# Mutating a nanobody against a bacterial DUF5615 domain-containing protein

The target is a DUF5615 domain-containing protein from Bacteria: MKILLDNCVDWRLARSLPDHEVAHARELGWQALTNGRLLTAAEEDGFAVIVTVDKNFRFQQNPDGRSISVVTLSPVLVKLEELLPLIPQLNEVLAKLEAGSFTVIN

The binder starts as this nanobody, numbered sequentially along the chain: QVQLQESGGGLVQAGGSLRLSCAASGTTISDKRMGWYRQAPGKEREFVATISDEGFTFYADSVKGRFTISRDNAKNTVYLQMNSLKPEDTAVYYCAVPFIEDKWEPYWGQGTQVTVSS

A model of the two together, with the target as the first chain:
């Protein structure tokens, strides 16, 4: 599926998602978009899901009714070593992803 | 040391085509995301296209359907095929390695001028 990594997500996480079309917000010039603008831009560009580490995303935006979903990775520290253990759960969520859903993985 | 050498720019009439090339040296591009960015006079450098090491491509809305990014890892080279060129495409085009490790720290080429006359 087409996956957008939010600006604060370590780009190297894409290497753990080999069967997906992964882009990063920074490479697309979207690094300064607000969460609402990011959702709209990503949805219009055909992304299925935004993967973020912004714990506040769920309180700022509701993807319900949209074609795009949001998954928040919530490690203790936002470091690659703390994100990699969450990949098995992320893969399970992606396999069952419903449009407009919001999921937190910790 | 990485070096990126763009070529293929020039003057072309609207509706025409150009093919940009970016030859990399000092590194192998086969495991790297590569990109093209452009900068028009008085504007900030903007995203045009990227290609992943797996061959997935991403394009700015303004160039979708007209431009194609590709890579030839055996030649250590990235290409940008530009069709149906418009005066708005006039810019200096830069080849880039957008990420060094986990960071947005682009390594830029020298740039090549593309000028599209009406």
């Amino acid at each position: 599926m087409k996956i957008l990594l939010d600006n604060c997500v370590d780009w190297r996480l894409a290497r753990s998602l080999p069967d997906h079309e992964v882009a990063h917000a920074r490479e697309l010039g979207w690094q300064a978009l607000t969460n609402g603008r990011l959702l709209t831009a990503a949805e219009e560009d055909g992304f299925a899901v935004i993967v973020t580490v912004d714990k506040n995303f769920r309180f700022q935006q509701n993807p319900d009714g949209r074609s795009i979903s949001v998954v928040t990775l919530s490690p203790v520290l936002v470091k690659l070593e703390e994100l990699l253990p969450l990949i098995p759960q992320l893969n399970e969520v992606l396999a069952k992803l419903e449009a407009g859903s919001f999921t937190v993985i910790n | 040391q990485v070096q990126l050498q763009e070529s293929g720019g020039g003057l072309v009439q609207a509706g025409g085509s150009l093919r940009l090339s970016c030859a990399a040296s000092g590194t192998t591009i086969s495991d790297k995301r590569m990109g093209w960015y452009r900068q028009a006079p008085g504007k900030e450098r903007e995203f045009v296209a990227t290609i992943s090491d797996e061959g997935f491509t991403f394009y700015a809305d303004s160039v979708k359907g007209r431009f194609t990014i590709s890579r030839d890892n055996a030649k250590n080279t990235v290409y940008l095929q530009m069709n149906s060129l418009k005066p708005e495409d006039t810019a200096v085009y830069y080849c880039a390695v957008p990420f060094i490790e986990d960071k947005w720290e682009p390594y830029w080429g020298q740039g090549t001028q593309v000028t599209v006359s009406s």

All structures and binding outcomes here are computed predictions, not measurements.

## Step 1: R33Y and F99V

The binder's R33, in CDR1, forms a salt bridge with target E27 and hydrogen-bonds to the backbone of target V22. Its F99, in CDR3, rests against target W11, H24 and E27. The R33Y/F99V variant is predicted to bind far less tightly than the starting design, which remains the running best.

The model cannot place this variant reliably. Losing the charge pair or shrinking the aromatic side chain could be responsible, and this step cannot separate them.

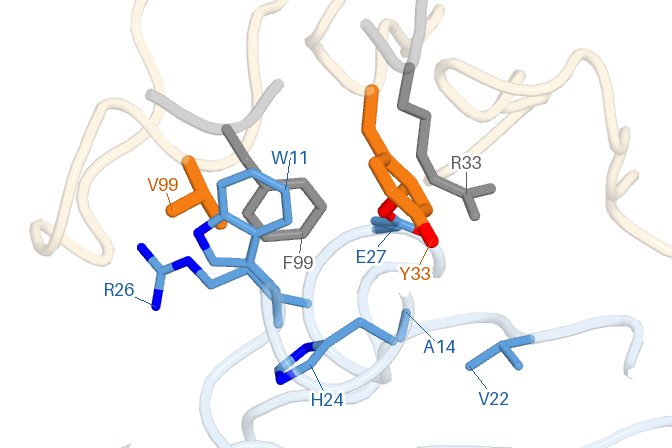
R33Y and F99V near target W11, V22, H24 and E27, with old side chains in gray, new ones in orange and target residues in blue. These views use one predicted model apiece and draw its polar contacts as dashes; the text goes by what most predictions agree on, which may be fewer bonds.

## Step 2: D102G

In the binder's CDR3, D102 lies against target R12. The prediction for D102G is much weaker binding, so it is dropped.

No convincing binding arrangement emerges. Glycine removes an acid beside an arginine and adds backbone flexibility, either of which might unsettle the loop.

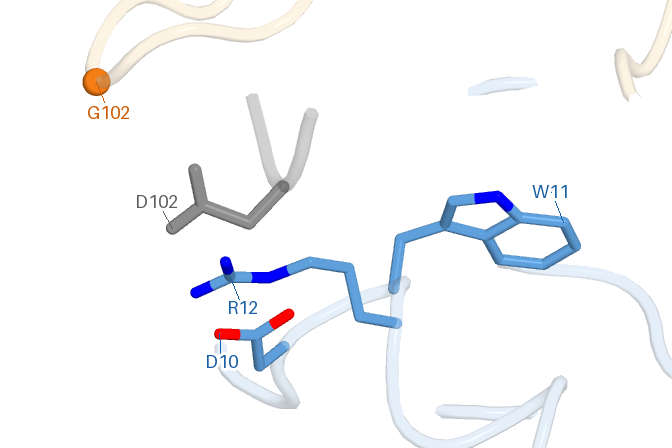
D102G laid onto the earlier design's pose, with target D10, W11 and R12.

## Step 3: E54N

Consider E54N, in the binder's CDR2, where the glutamate leans on P18 in a target loop. It is predicted to help binding and joins the running best.

N54 now hydrogen-bonds to the backbone of P18. Asparagine's amide can donate a hydrogen bond to a backbone carbonyl, which a charged glutamate cannot, so it probably suits this loop better.

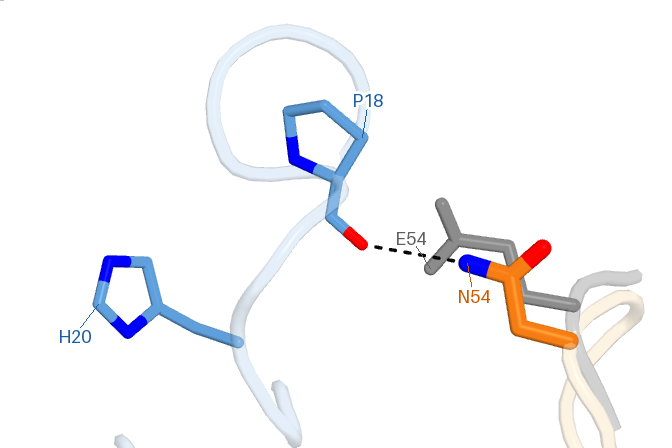
E54N beside target P18 and H20.

## Step 4: D102G with N54 in place

In the updated binder, D102 touches target R12 and also forms a salt bridge with target R15. The D102G variant shows greatly reduced predicted binding and is discarded.

Again there is no dependable pose. The repeat suggests that the aspartate supplies useful charge, loop structure or both.

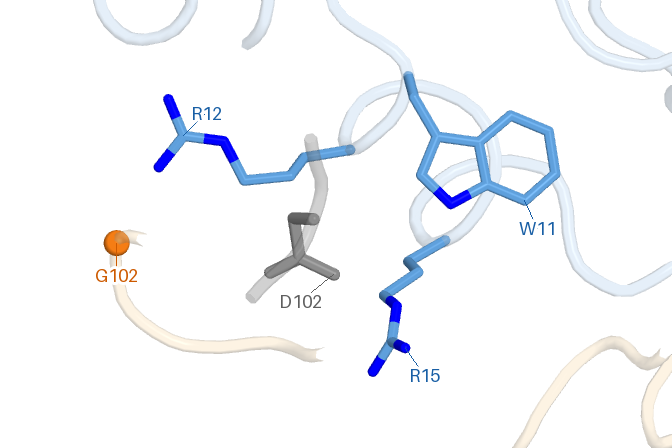
D102G laid onto the earlier design's pose, with target W11, R12 and R15.

## Step 5: D53E

The binder's D53, in CDR2, has no consistent contact with the target. Taken alone, D53E is predicted to bind more tightly than the running best, and it is carried forward.

E53 just brushes target R15, while binder D102 stops packing against target R12. A longer acid might feel more of R15's positive charge, but so faint a contact does not really explain the gain.

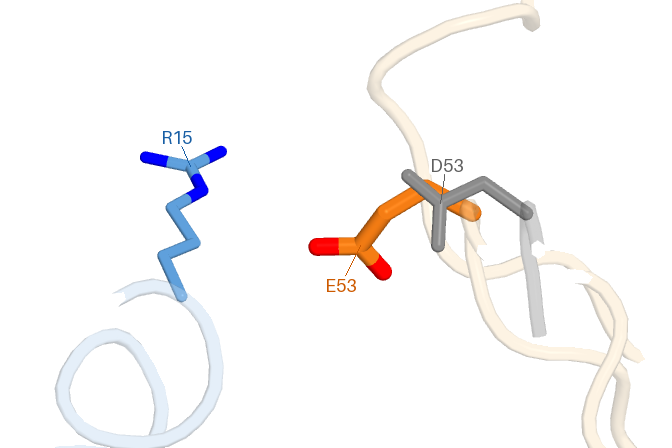
E53, from the D53E mutation, near target R15.

## Step 6: R33E

R33E reverses the charge of the binder residue that pairs with target E27 and hydrogen-bonds to target V22's backbone. The computed call is far worse, so R33 stays.

The variant finds no credible pose. A glutamate here would likely repel E27, and it cannot donate the hydrogen bond to V22.

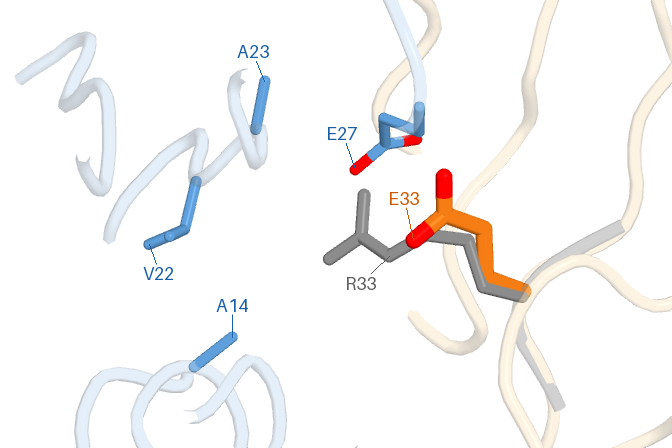
R33E laid onto the earlier design's pose, with target V22, A23 and E27.

## Step 7: E101D

E101D shortens an acid in the binder's CDR3 that contacts target W11 through a backbone hydrogen bond. It makes no appreciable difference to predicted binding, and the running best keeps E101.

D101 retains that bond, while binder K64 ends up near the similarly charged target K2. In this arrangement, side-chain length at position 101 seems to matter little.

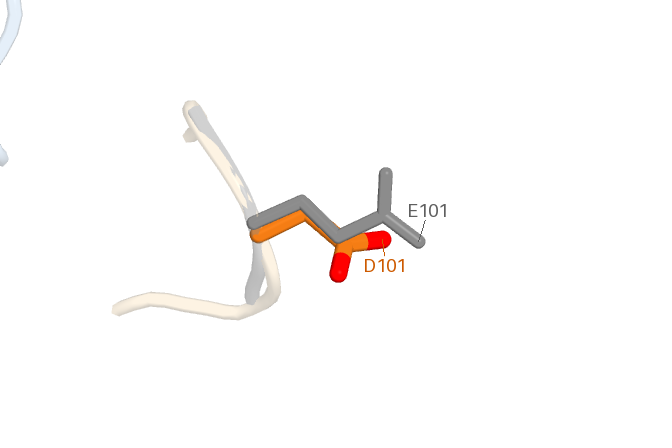
E101D, with no target residue close enough to be drawn.

## Step 8: E53D and W104D

The binder's E53 grazes target R15, and its W104, in CDR3, packs against target R26. The E53D/W104D variant shows improved predicted binding and becomes the running best, undoing the earlier D53E.

D53 has no lasting contact and D104 only skims R26, but other CDR3 contacts shift. Binder E101 trades its W11 hydrogen bond for salt bridges to target R12 and R15. Binder P98 gains a backbone hydrogen bond with R26, and binder D102 no longer sits near the like-charged target D10.

Removing the bulky tryptophan may let the loop settle into a better charge match, although neither mutation is tested alone here.

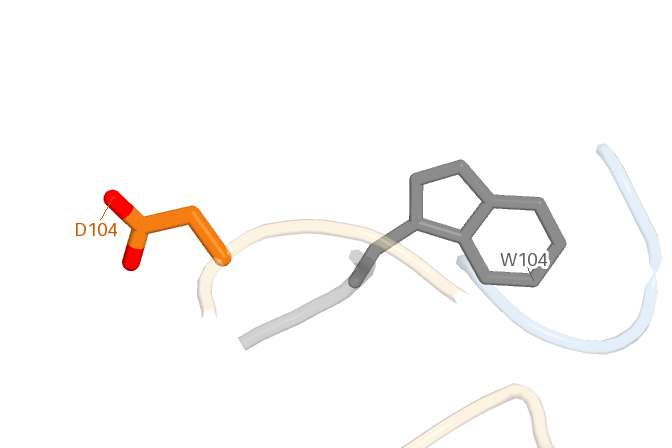
W104D with the old binder laid onto the new pose, and no target residue close enough to be drawn.

## Step 9: F99G and E101Q

The binder's F99 now lies against target W11, H24, R26 and E27, while its E101 pairs with target R12 and R15. The F99G/E101Q variant is expected to bind far less tightly than the running best, so neither mutation is kept.

The nanobody adopts a different pose, with G99 and Q101 only brushing target K55 and N56, respectively. Losing both the ring and the charge plausibly leaves too little to hold CDR3 at its original site.

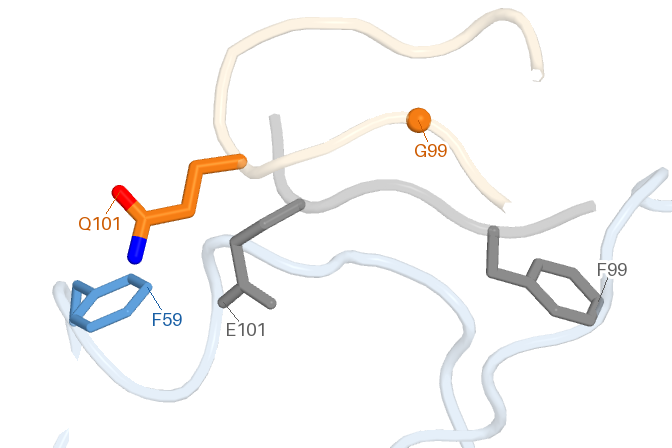
F99G and E101Q with the old binder laid onto the new pose, showing target F59.

## Step 10: E101L

E101L puts a hydrophobic side chain in place of the binder acid that bridges target R12 and R15. The prediction is weaker binding, and E101 stays.

L101 packs against R12, but the salt bridges are gone. Contact with an arginine's hydrocarbon stem appears to be a poor substitute for pairing with its charge.

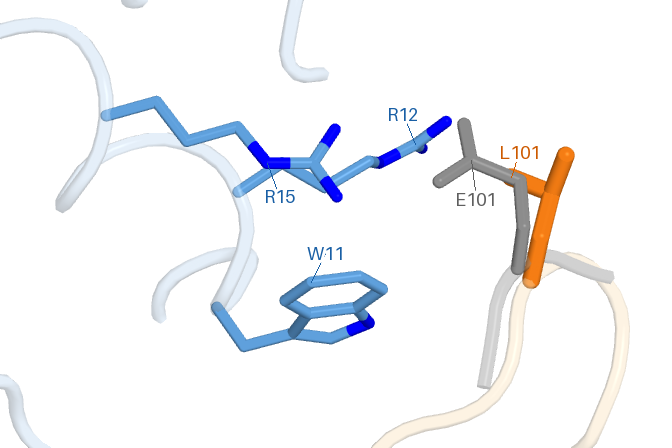
E101L beside target W11, R12 and R15.

## Step 11: Y59F

Y59F removes the hydroxyl from a binder CDR2 residue that only grazes target D45. It leaves predicted binding about the same and is not adopted.

F59 makes the same glancing contact, suggesting that the hydroxyl contributes little at this edge of the interface.

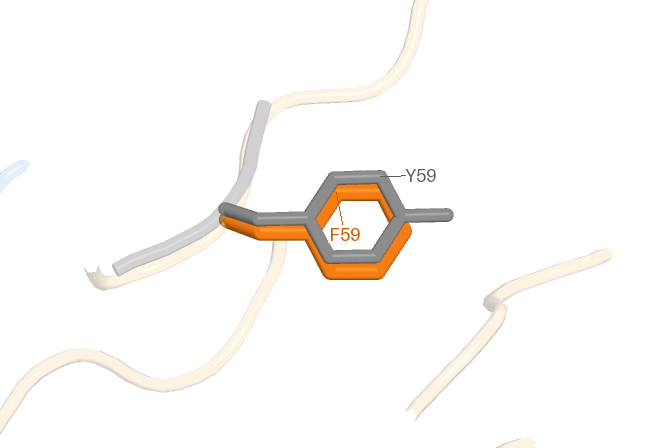
Y59F, with no target residue near enough to be shown.

## Step 12: F56Y

The binder's F56, in CDR2, rests on target H20 and E21. The F56Y variant shows essentially unchanged predicted binding, so the running best stands.

Y56 packs against the same residues. The ring probably does the work, with the added hydroxyl tolerated but bringing no clear benefit.

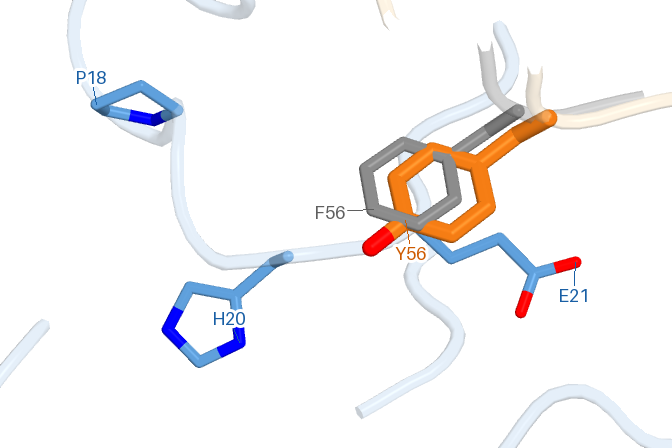
F56Y next to target P18, H20 and E21.

## Step 13: F58W

The binder's F58, also in CDR2, nestles among target K2, E21, V22, A23 and F47, mostly strand residues. Taken alone, F58W is predicted to bind less tightly than the running best, and it is set aside.

W58 keeps E21, V22 and A23 and reaches target L28, but loses K2 and F47. Binder N54 also loses its hydrogen bond to target P18. The larger ring system seems to fit differently, nudging CDR2 out of position.

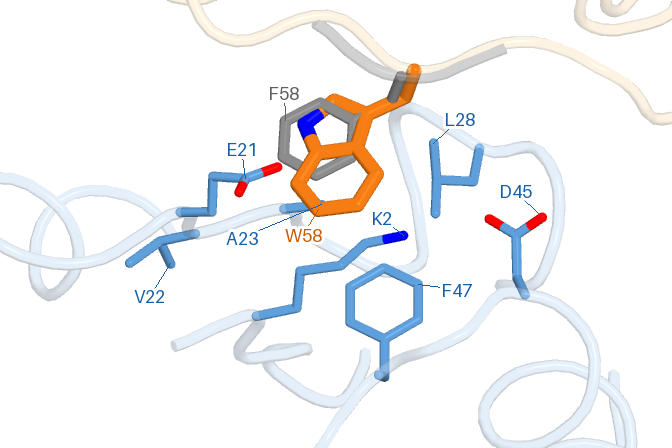
F58W among target K2, E21, V22, A23, L28 and F47.

## Step 14: N54F and F99R

The binder's N54 hydrogen-bonds to target P18's backbone, and its F99 covers the patch around target W11 and H24. For N54F with F99R, the computed call is far worse, and both are dropped.

The pose changes, leaving F54 and R99 in slight contact with target Q89 and K55, respectively. Phenylalanine cannot replace the amide's hydrogen bond, and arginine would bring positive charge toward target R26. Either could drive the move.

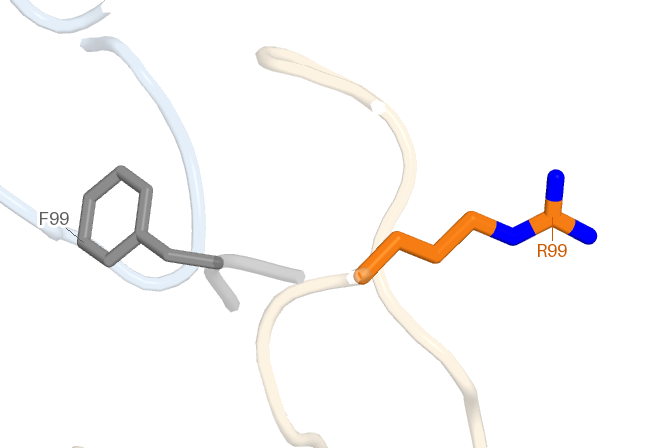
F99R with the old binder laid onto the new pose, and no target residue within drawing distance.

## Step 15: D104E and P106L

Next come D104E and P106L, at binder CDR3 positions that each lightly touch target R26. Together they are predicted to hurt binding severely, so the running best is unchanged.

E104 gains a backbone hydrogen bond with R26, while L106 has no persistent contact. These contacts do not explain so large a drop. Losing proline's rigidity might matter, but the pair leaves that open.

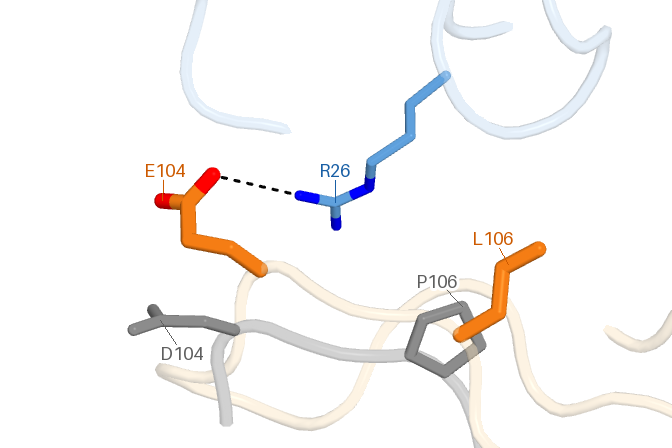
D104E and P106L near target R26.

## Step 16: R33Y

The binder's R33 still pairs with target E27 and hydrogen-bonds to target V22's backbone. The R33Y variant shows roughly unchanged predicted binding, and R33 is retained.

Y33 preserves the V22 bond and packs against E27, so positive charge appears dispensable here. That casts suspicion on F99V in step 1, although the rest of the binder has changed since then.

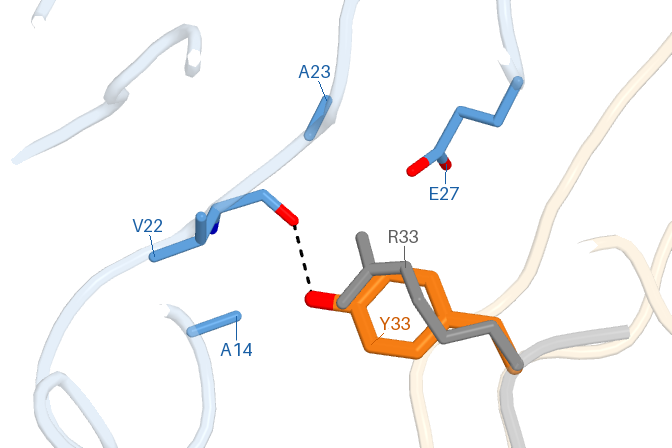
R33Y beside target V22, A23 and E27.

## Step 17: F56L

F56L replaces the binder ring that lies on target H20 and E21 with a smaller, branched side chain. This variant is predicted to bind far less tightly than the running best and is not kept.

L56 touches E21 but not H20. Binder N54 loses its bond to target P18 and binder E101 its salt bridge to target R12, though binder D104 gains a backbone hydrogen bond with target R26. Since tyrosine is tolerated, a flat aromatic ring here probably helps seat the wider interface.

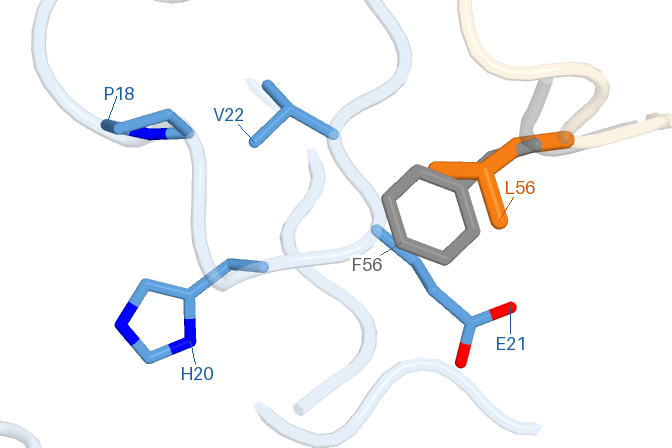
F56L near target P18, H20, E21 and V22.

## Step 18: P98L and E101D

The binder's P98 packs against target E27 and makes a backbone hydrogen bond with target R26, while its E101 bridges target R12 and R15. The prediction for P98L with E101D is weaker binding, so neither is carried forward.

L98 only grazes E27, and D101 only grazes target W11. E101D was neutral in step 7, before those salt bridges formed. Aspartate may now be too short, or losing the proline may reshape the loop.

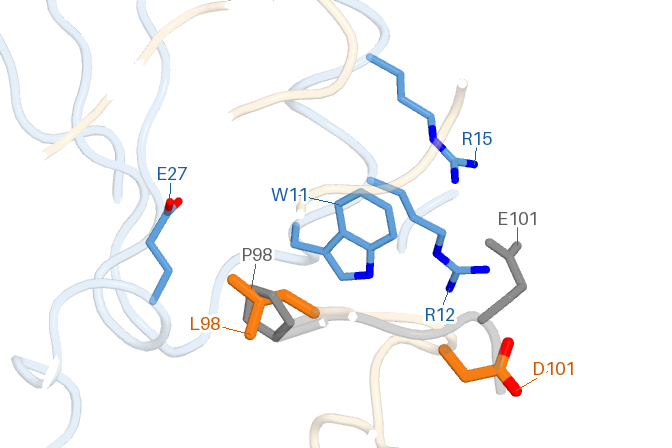
P98L and E101D with target W11, R12, R15 and E27.

## The overall best design

The best design comes from step 8 and differs from the start only by E54N and W104D. It is predicted to bind far better than the starting nanobody, with a confidently modelled interface.

Its sequence is: QVQLQESGGGLVQAGGSLRLSCAASGTTISDKRMGWYRQAPGKEREFVATISDNGFTFYADSVKGRFTISRDNAKNTVYLQMNSLKPEDTAVYYCAVPFIEDKDEPYWGQGTQVTVSS

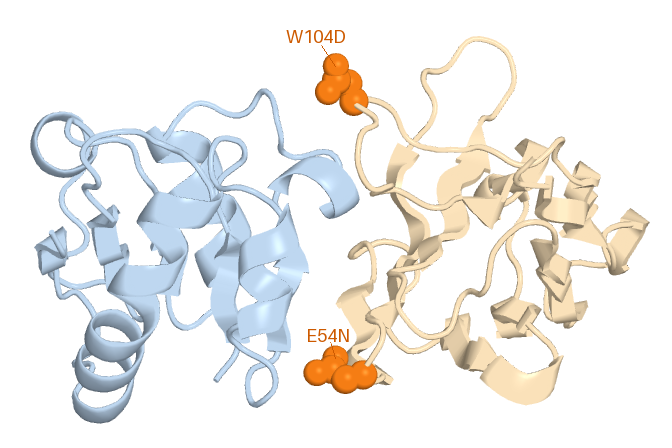
The whole final complex, with the target in pale blue, the binder in pale orange and the side chains that differ from the start as orange spheres.

## What this target wants from a binder

Along the target's strand and neighboring loop, the predictions favor aromatic rings of the appropriate size. Binder position 56 takes phenylalanine or tyrosine against H20 and E21, and position 58 prefers phenylalanine to tryptophan. At binder position 54, asparagine suits the backbone of target P18.

Around target E27, they favor arginine or tyrosine at binder position 33, both of which hydrogen-bond to target V22. Binder Y37 and T50 also hydrogen-bond to E27, and the binder's framework residues F47 and K64 meet target L28 and D45, though none of these is varied.

In CDR3, the predictions favor glutamate at 101, facing the target's helical R12 and R15, and the best design has aspartate at 104. Binder F99 covers target W11, H24, R26 and E27. Every variant that replaces F99, P98 or P106 fares worse, but always with another mutation present, so keeping them is prudent rather than proven. Binder D102 also seems worth keeping, even without a direct contact in the final model.

In the binder, the predictions argue against glutamate at 33, leucine at 56 or 101, tryptophan at 58 and glycine at 102.